Q: What is the target?

A: It is a DUF2171 domain-containing protein from Methylovorus, possibly just one domain of it. The binder is a 90-residue minibinder.

Q: The target sequence is: MSVSHAILPGMPVLSAQNTKVGTVDGLEGTNLIKLTKDEQGQHHYIPKDWVASTDNAEVKLSCDEKRAVSEWLTQPN

The starting binder is: SYAIIISKIIIILLKITLNLYEIAVKNKASKKIKSFLQRILVKLLLALKKVAEGAKDDPELRKYLKREYERQTERVLNRVEELQEQQQNQ

Predicted complex (target, then binder):
């Protein structure tokens, strides 16, 4: 693994099962990814540590969707 | 076929947008402008992916377009990361 790919705004965020968790809005600090607003206008934040791959202009997570939604943050920490 | 023509247009737009992003970085444009150009790059890459996926009736064409999508994704993402590193060194 020579170079990690950038995490860019607009990239879909997919669970390990390729279900859509959200869309990248940007980065928050050094360790969080900010997702675009959901249907309720709420931003959510996920750790970069959850990212398994960024190879296809997508942010692929190592966890399933239910776990991501149950553990994601509603504000930066 | 129309898929090849559309893919070539998208690749041209990727080149143009990537040049604009480079100019924005080198001229220290606002975060909003740089983020906007990044969003366009991502939309164009996803559009290219969609063109490749739409070629299901022609396996040879689908294979060619998928290879092209992968090549363009690697080129664009590597270049963006490279420019972000230059930005941090300014």
């Amino acid at each position: 693994m020579s170079v990690s790919h950038a995490i860019l705004p607009g990239m879909p965020v997919l669970s390990a099962q390729n279900t859509k968790v959200g869309t990248v809005d940007g980065l928050e600090g050094t360790n969080l990814i900010k997702l675009t607003k959901d249907e309720q206008g709420q931003h959510h934040y996920i750790p970069k540590d959850w990212v398994a791959s960024t190879d296809n202009a997508e942010v692929k997570l190592s966890c399933d969707e239910k776990r991501a939604v149950s553990e994601w943050l509603t504000q930066p920490n | 076929s129309y898929a090849i023509i559309i893919s070539k247009i998208i690749i041209i737009l990727l080149k143009i947008t990537l040049n604009l992003y480079e100019i924005a970085v080198k001229n220290k444009a606002s975060k909003k402008i740089k983020s906007f150009l990044q969003r366009i790059l991502v939309k164009l890459l996803l559009a290219l992916k969609k063109v490749a996926e739409g070629a299901k009736d022609d396996p040879e064409l689908r294979k060619y377009l998928k290879r092209e999508y992968e090549r363009q994704t690697e080129r664009v993402l590597n270049r963006v990361e490279e420019l972000q590193e230059q930005q941090q060194n300014q």

Where do they meet?

A: The target's site includes strand residues Gly10, Met11, Pro12, Val24 and Asp25, and loop residues Ser4 to Ala6, Leu8, Pro9 and Thr54 to Glu58. The binder faces it with helix 2, where the contacts run from Gln38 to Lys49, and helix 3, from Tyr69 to Val80. Every structure and effect on binding here is a computed estimate, not a measurement. Each variant makes substitutions in the running best binder and is compared with it.

Q: What happens with Arg39Gln and Leu77Thr?

A: The variant ranks far lower. In the starting design, Arg39 forms a salt bridge with target Asp25, and Leu77 packs against target His5, Leu8 and Met11. The variant has no reliable pose, and neither substitution can be singled out.

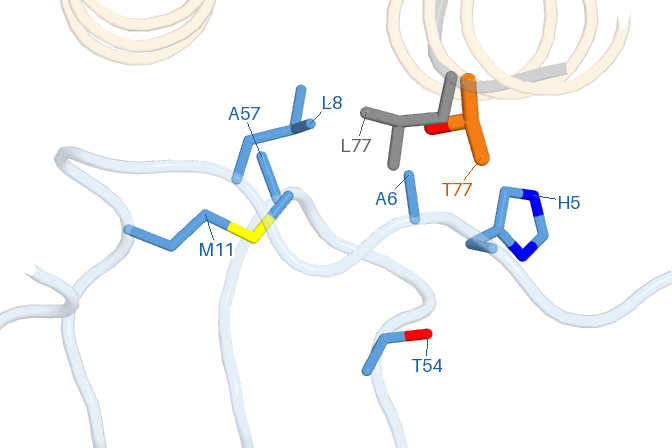
Leu77Thr laid onto the earlier pose, with the old side chain gray, the new one orange, and target residues including His5, Leu8 and Met11 blue. Here and below, any dashes link polar atoms that lie close in one sampled model; a bond that most other predictions lack is treated as absent in the text.

Q: And Thr73Gly with Leu77Asn?

A: The ranking is about the same. Gly73 only grazes target Asn56, which Thr73 packed against. Asn77 gives up target Leu8 and Met11 but keeps His5 and hydrogen-bonds to Asn56, perhaps offsetting the lost packing. The starting design remains the running best.

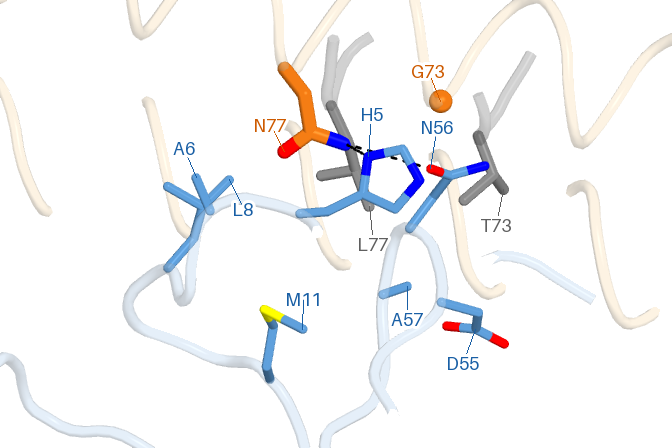
Thr73Gly and Leu77Asn with target His5, Leu8, Met11 and Asn56.

Q: How do Leu45Phe and Gln84Lys fare?

A: They are predicted to impair binding severely. Leu45 on helix 2 rests on target Ala57, while Gln84 on helix 3 skims Ala6 and Leu8. The larger ring or the new charge may fit poorly, but the pose is too uncertain to tell.

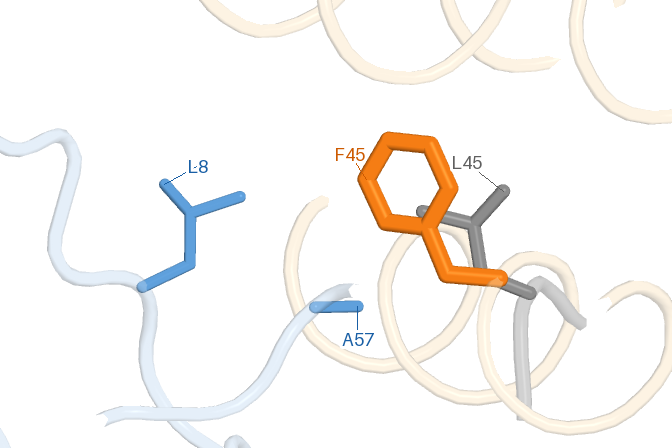
Leu45Phe with target Leu8 and Ala57.

Q: What about Ser35Glu and Leu77Met?

A: This variant ranks higher and becomes the running best. Glu35 on helix 2 packs on target Pro9, which serine hardly reached. Met77 lies against target His5, Ala6 and Leu8, and the binder's Glu81 gains hydrogen bonds to His5 and the Ala6 backbone. Flexible methionine may let helix 3 settle against this loop, though either substitution could be responsible.

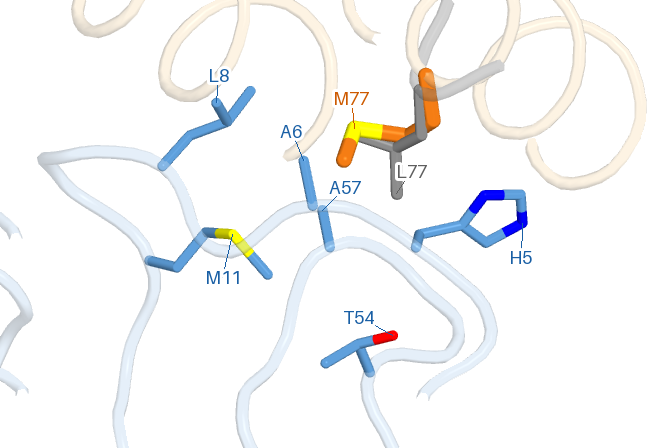
Leu77Met with target His5, Ala6, Leu8 and Met11.

Q: What do Glu74Leu and Glu81Leu do?

A: They are predicted to impair binding greatly. Both helix 3 glutamates hydrogen-bond to target His5, which leucine side chains cannot do. That loss is a plausible cause, although the variant yields no dependable pose.

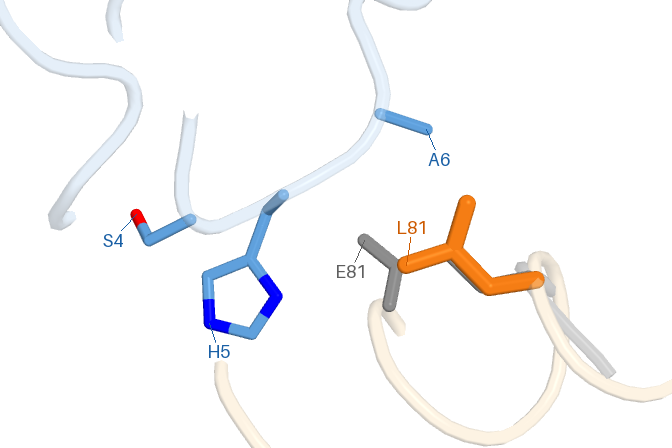
Glu81Leu laid onto the earlier pose, with target Ser4, His5 and Ala6.

Q: And Lys49Gln?

A: It ranks far lower. Lys49 forms a salt bridge with target Glu58, whereas neutral glutamine makes only glancing contact. The binder's Glu81 also loses its hydrogen bonds, suggesting that the lysine helps position the whole interface.

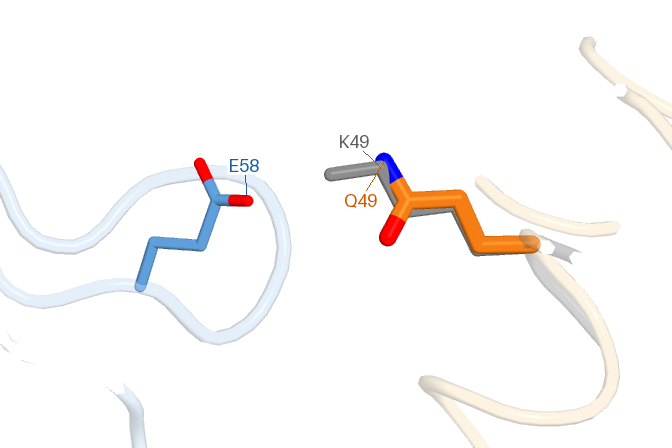
Lys49Gln with target Glu58.

Q: How does Leu45Trp with Glu74Val compare?

A: It ranks much lower. Tryptophan adds bulk where Leu45 now just brushes target Ala57, and valine cannot keep the bond from Glu74 to target His5. With no trustworthy pose, either remains a possible cause.

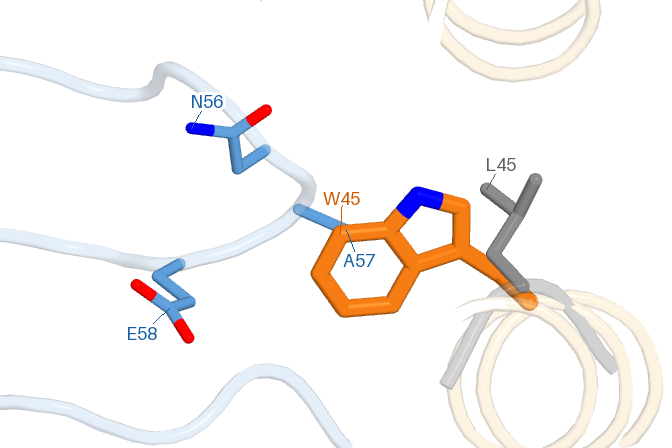
Leu45Trp laid onto the earlier pose, with target Asn56, Ala57 and Glu58.

Q: What comes of Glu35Tyr and Met77Val?

A: The pair is predicted to impair binding sharply. Tyr35 keeps target Pro9 and adds Gly26, but Val77 retains only Ala6, losing His5 and Leu8. The binder's Glu74 and Glu81 both lose their bonds to His5. Short, branched valine may support this loop poorly, though the tyrosine could contribute.

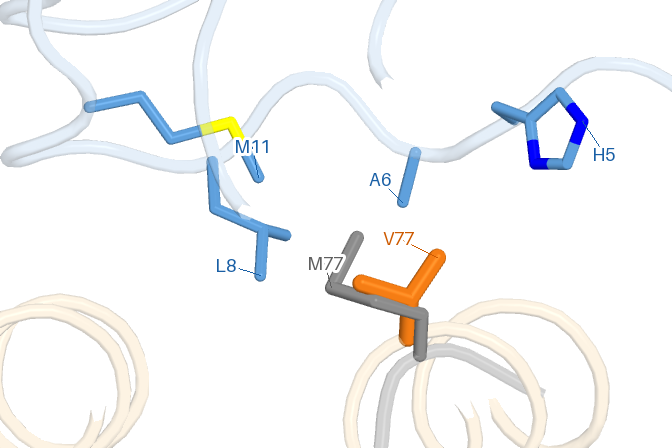
Met77Val with target His5, Ala6, Leu8 and Met11.

Q: What about Gln84Met?

A: It is predicted to improve binding and is carried forward. Glutamine only skimmed target Ala6 and Leu8, while methionine packs on Ala6. A nonpolar side chain probably suits that methyl group better than an amide does.

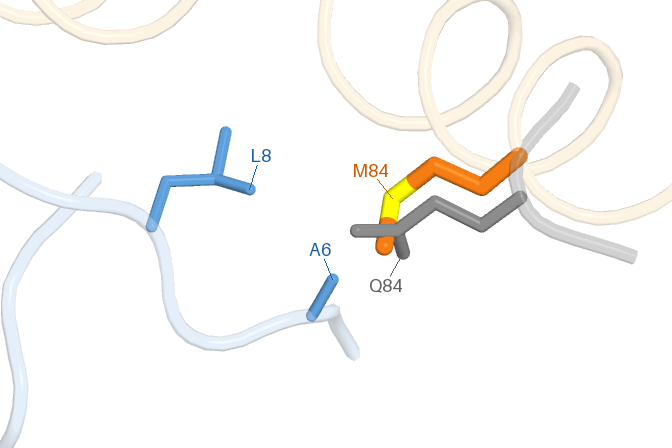
Gln84Met with target Ala6 and Leu8.

Q: And Tyr69Phe with Thr73His?

A: The variant ranks higher, and both substitutions join the running best. Phe69 loses tyrosine's hydrogen bond to the backbone of target Asn56 but still packs on that residue, and the binder's Lys49 now bonds to that backbone. His73 extends threonine's contact with Asn56 to target Asp55 and Ala57, and hydrogen-bonds to the Ala57 backbone. Fuller coverage of this loop may explain the pair's gain.

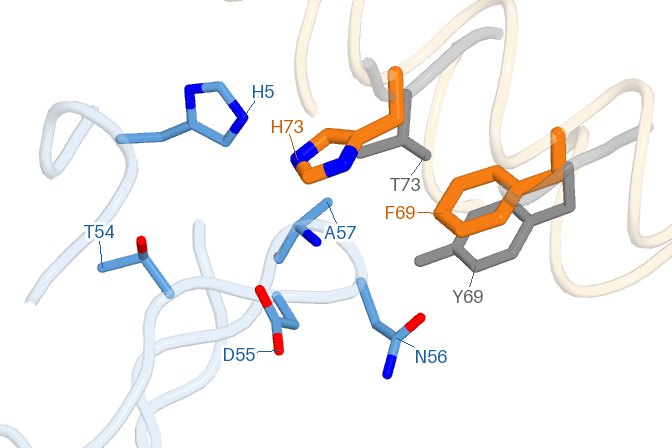
Tyr69Phe and Thr73His with target Asp55, Asn56 and Ala57.

Q: How do Gln38Leu and Val42Trp turn out?

A: They rank far lower. Leu38 packs on target Pro9 as glutamine did. Trp42 keeps valine's contacts with target Leu8, Gly10 and Met11 and adds a bond to the Pro9 backbone. However, the binder's Leu46 leaves target Pro12, and Lys49 and Glu74 lose hydrogen bonds. The large ring may wedge the surfaces apart, though its effect is not isolated.

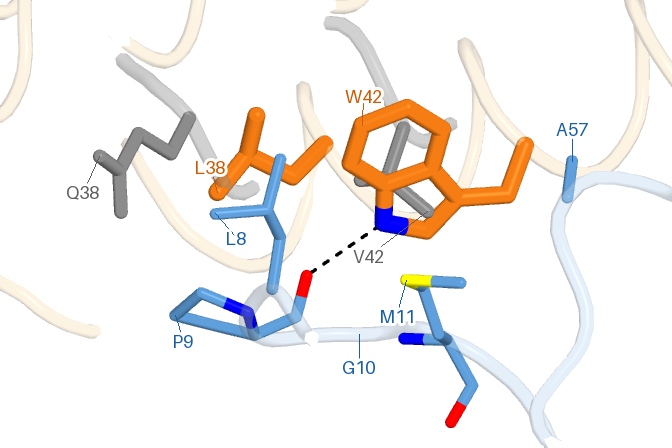
Gln38Leu and Val42Trp with target Leu8, Pro9, Gly10 and Met11.

Q: What does Lys49Arg do?

A: It is predicted to impair binding severely. Lysine engages both target Glu58 and the Asn56 backbone. Arginine keeps the charge yet gives no convincing pose, so the size and shape of lysine's tip probably matter too.

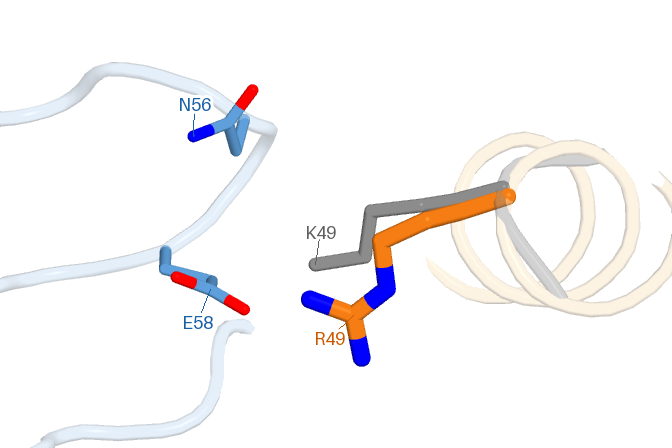
Lys49Arg laid onto the earlier pose, with target Asn56 and Glu58.

Q: What about Leu46Asp and Glu81Ala?

A: This variant ranks much lower. Leu46 covered target Pro12 and Ala57, a nonpolar patch ill suited to aspartate, and alanine cannot make the bonds from Glu81 to target His5 and Ala6. The binder adopts another pose, with Asp46 grazing Ala6 and Ala81 grazing Pro9. Either loss could drive the move.

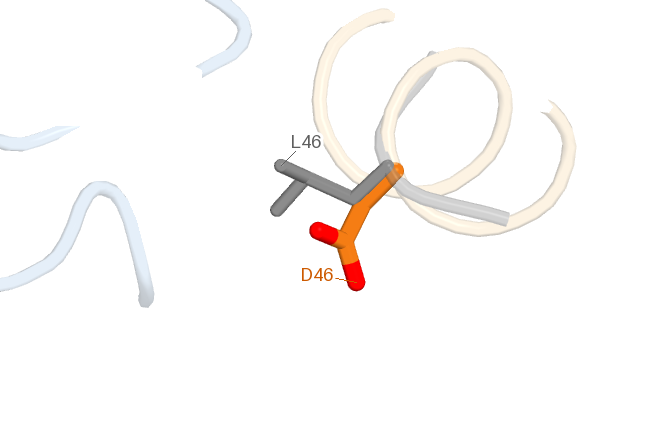
Leu46Asp, with the old binder laid onto the new pose and no target residue close enough to draw.

Q: And Val42Leu with Glu74Asn?

A: Together they are predicted to impair binding greatly. Leu42 touches the same target residues as valine, but Asn74 loses target His5 and finds no stable partner. The binder's Leu46 also slips off target Pro12, as it did alongside Trp42. Extra bulk at 42, shorter reach at 74, or both may be responsible.

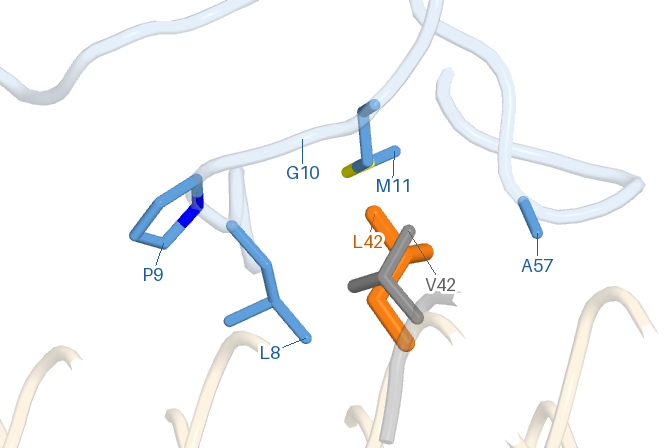
Val42Leu with target Leu8, Gly10 and Met11.

Q: How does Arg39Tyr fare?

A: Predicted binding is essentially unchanged, and Arg39 stays. Tyrosine gives up the salt bridge with target Asp25, keeps Pro9 and adds packing on Gly10. That salt bridge therefore seems replaceable, perhaps because the ring's packing compensates.

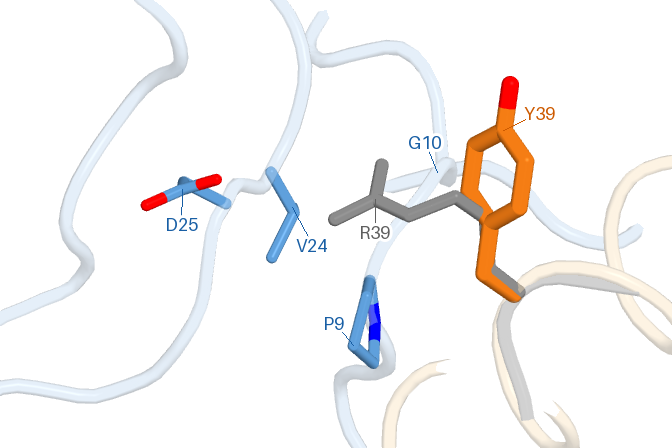
Arg39Tyr with target Pro9, Gly10, Val24 and Asp25.

Q: What happens with Glu35Asp and Lys49Leu?

A: The variant ranks far lower. The shorter Asp35 no longer holds target Pro9, and leucine cannot make lysine's bonds to target Asn56 and Glu58. The pose changes, placing Leu49 against target Ser4. This fits the other results at 49, although Asp35 may contribute.

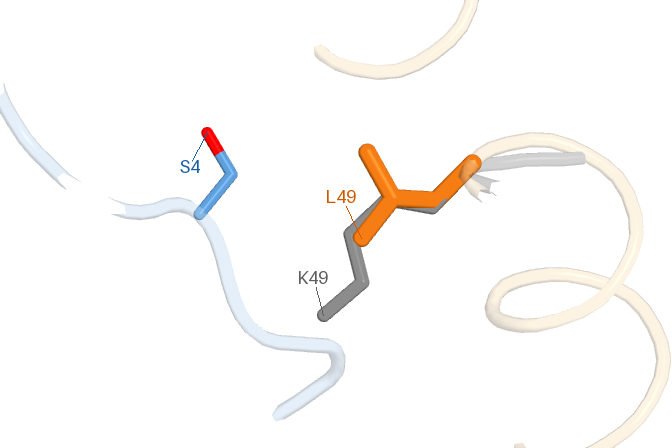
Lys49Leu near target Ser4, with the old binder laid onto the new pose.

Q: And His73Phe?

A: It ranks about level with the running best, so His73 stays. Phenylalanine loses the bond to the backbone of target Ala57 but still covers Asp55, Asn56 and Ala57, and also reaches His5. That hydrogen bond appears dispensable when a ring keeps the packing.

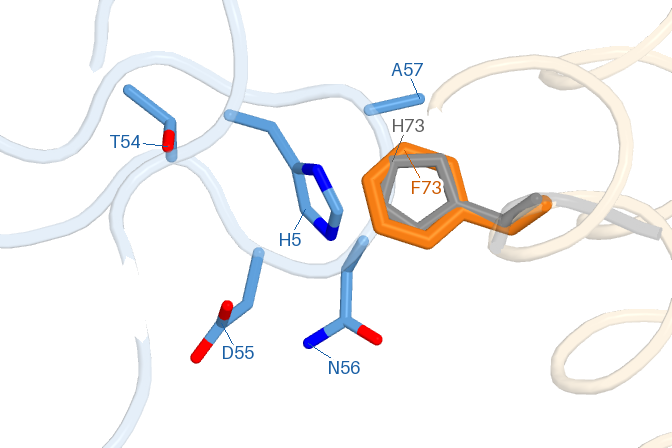
His73Phe with target His5, Asp55, Asn56 and Ala57.

Q: Which design is best overall?

A: The one carrying Ser35Glu, Tyr69Phe, Thr73His, Leu77Met and Gln84Met. It ranks far higher than the start, and its interface is predicted with confidence.

Its sequence is: SYAIIISKIIIILLKITLNLYEIAVKNKASKKIKEFLQRILVKLLLALKKVAEGAKDDPELRKYLKREFERQHERVMNRVEELMEQQQNQ

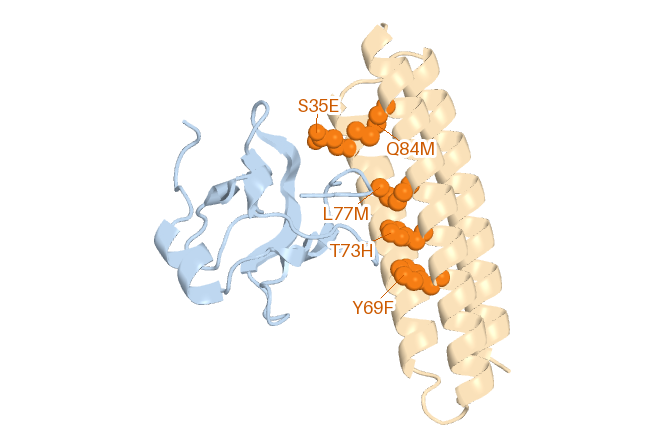
The final complex, with the target pale blue, the binder pale orange, and side chains that differ from the start as orange spheres.

Q: What does this target want from a binder?

A: On binder helix 2, the predictions most clearly favor Lys49, facing target Glu58 and the Asn56 backbone; even arginine ranks far lower. They also favor modest aliphatic side chains: Val42 on target Leu8, Gly10 and Met11, Leu45 on Ala57, and Leu46 on Pro12 and Ala57. Glu35, Gln38 and Arg39 cover target Pro9, with tyrosine equally acceptable at 39.

On helix 3, they favor Phe69 and a histidine or phenylalanine ring at 73 against the target's Asn56 loop. Along the target's His5 loop, they favor Met77 and Val80 for packing, Glu74 and Glu81 for hydrogen bonds, and methionine over glutamine at 84.

The predictions argue against replacing Lys49, enlarging 42 or 45, putting a charge at 46, placing valine or threonine at 77, and removing either glutamate beside target His5. Apart from Lys49, those warnings come from paired substitutions and are less certain.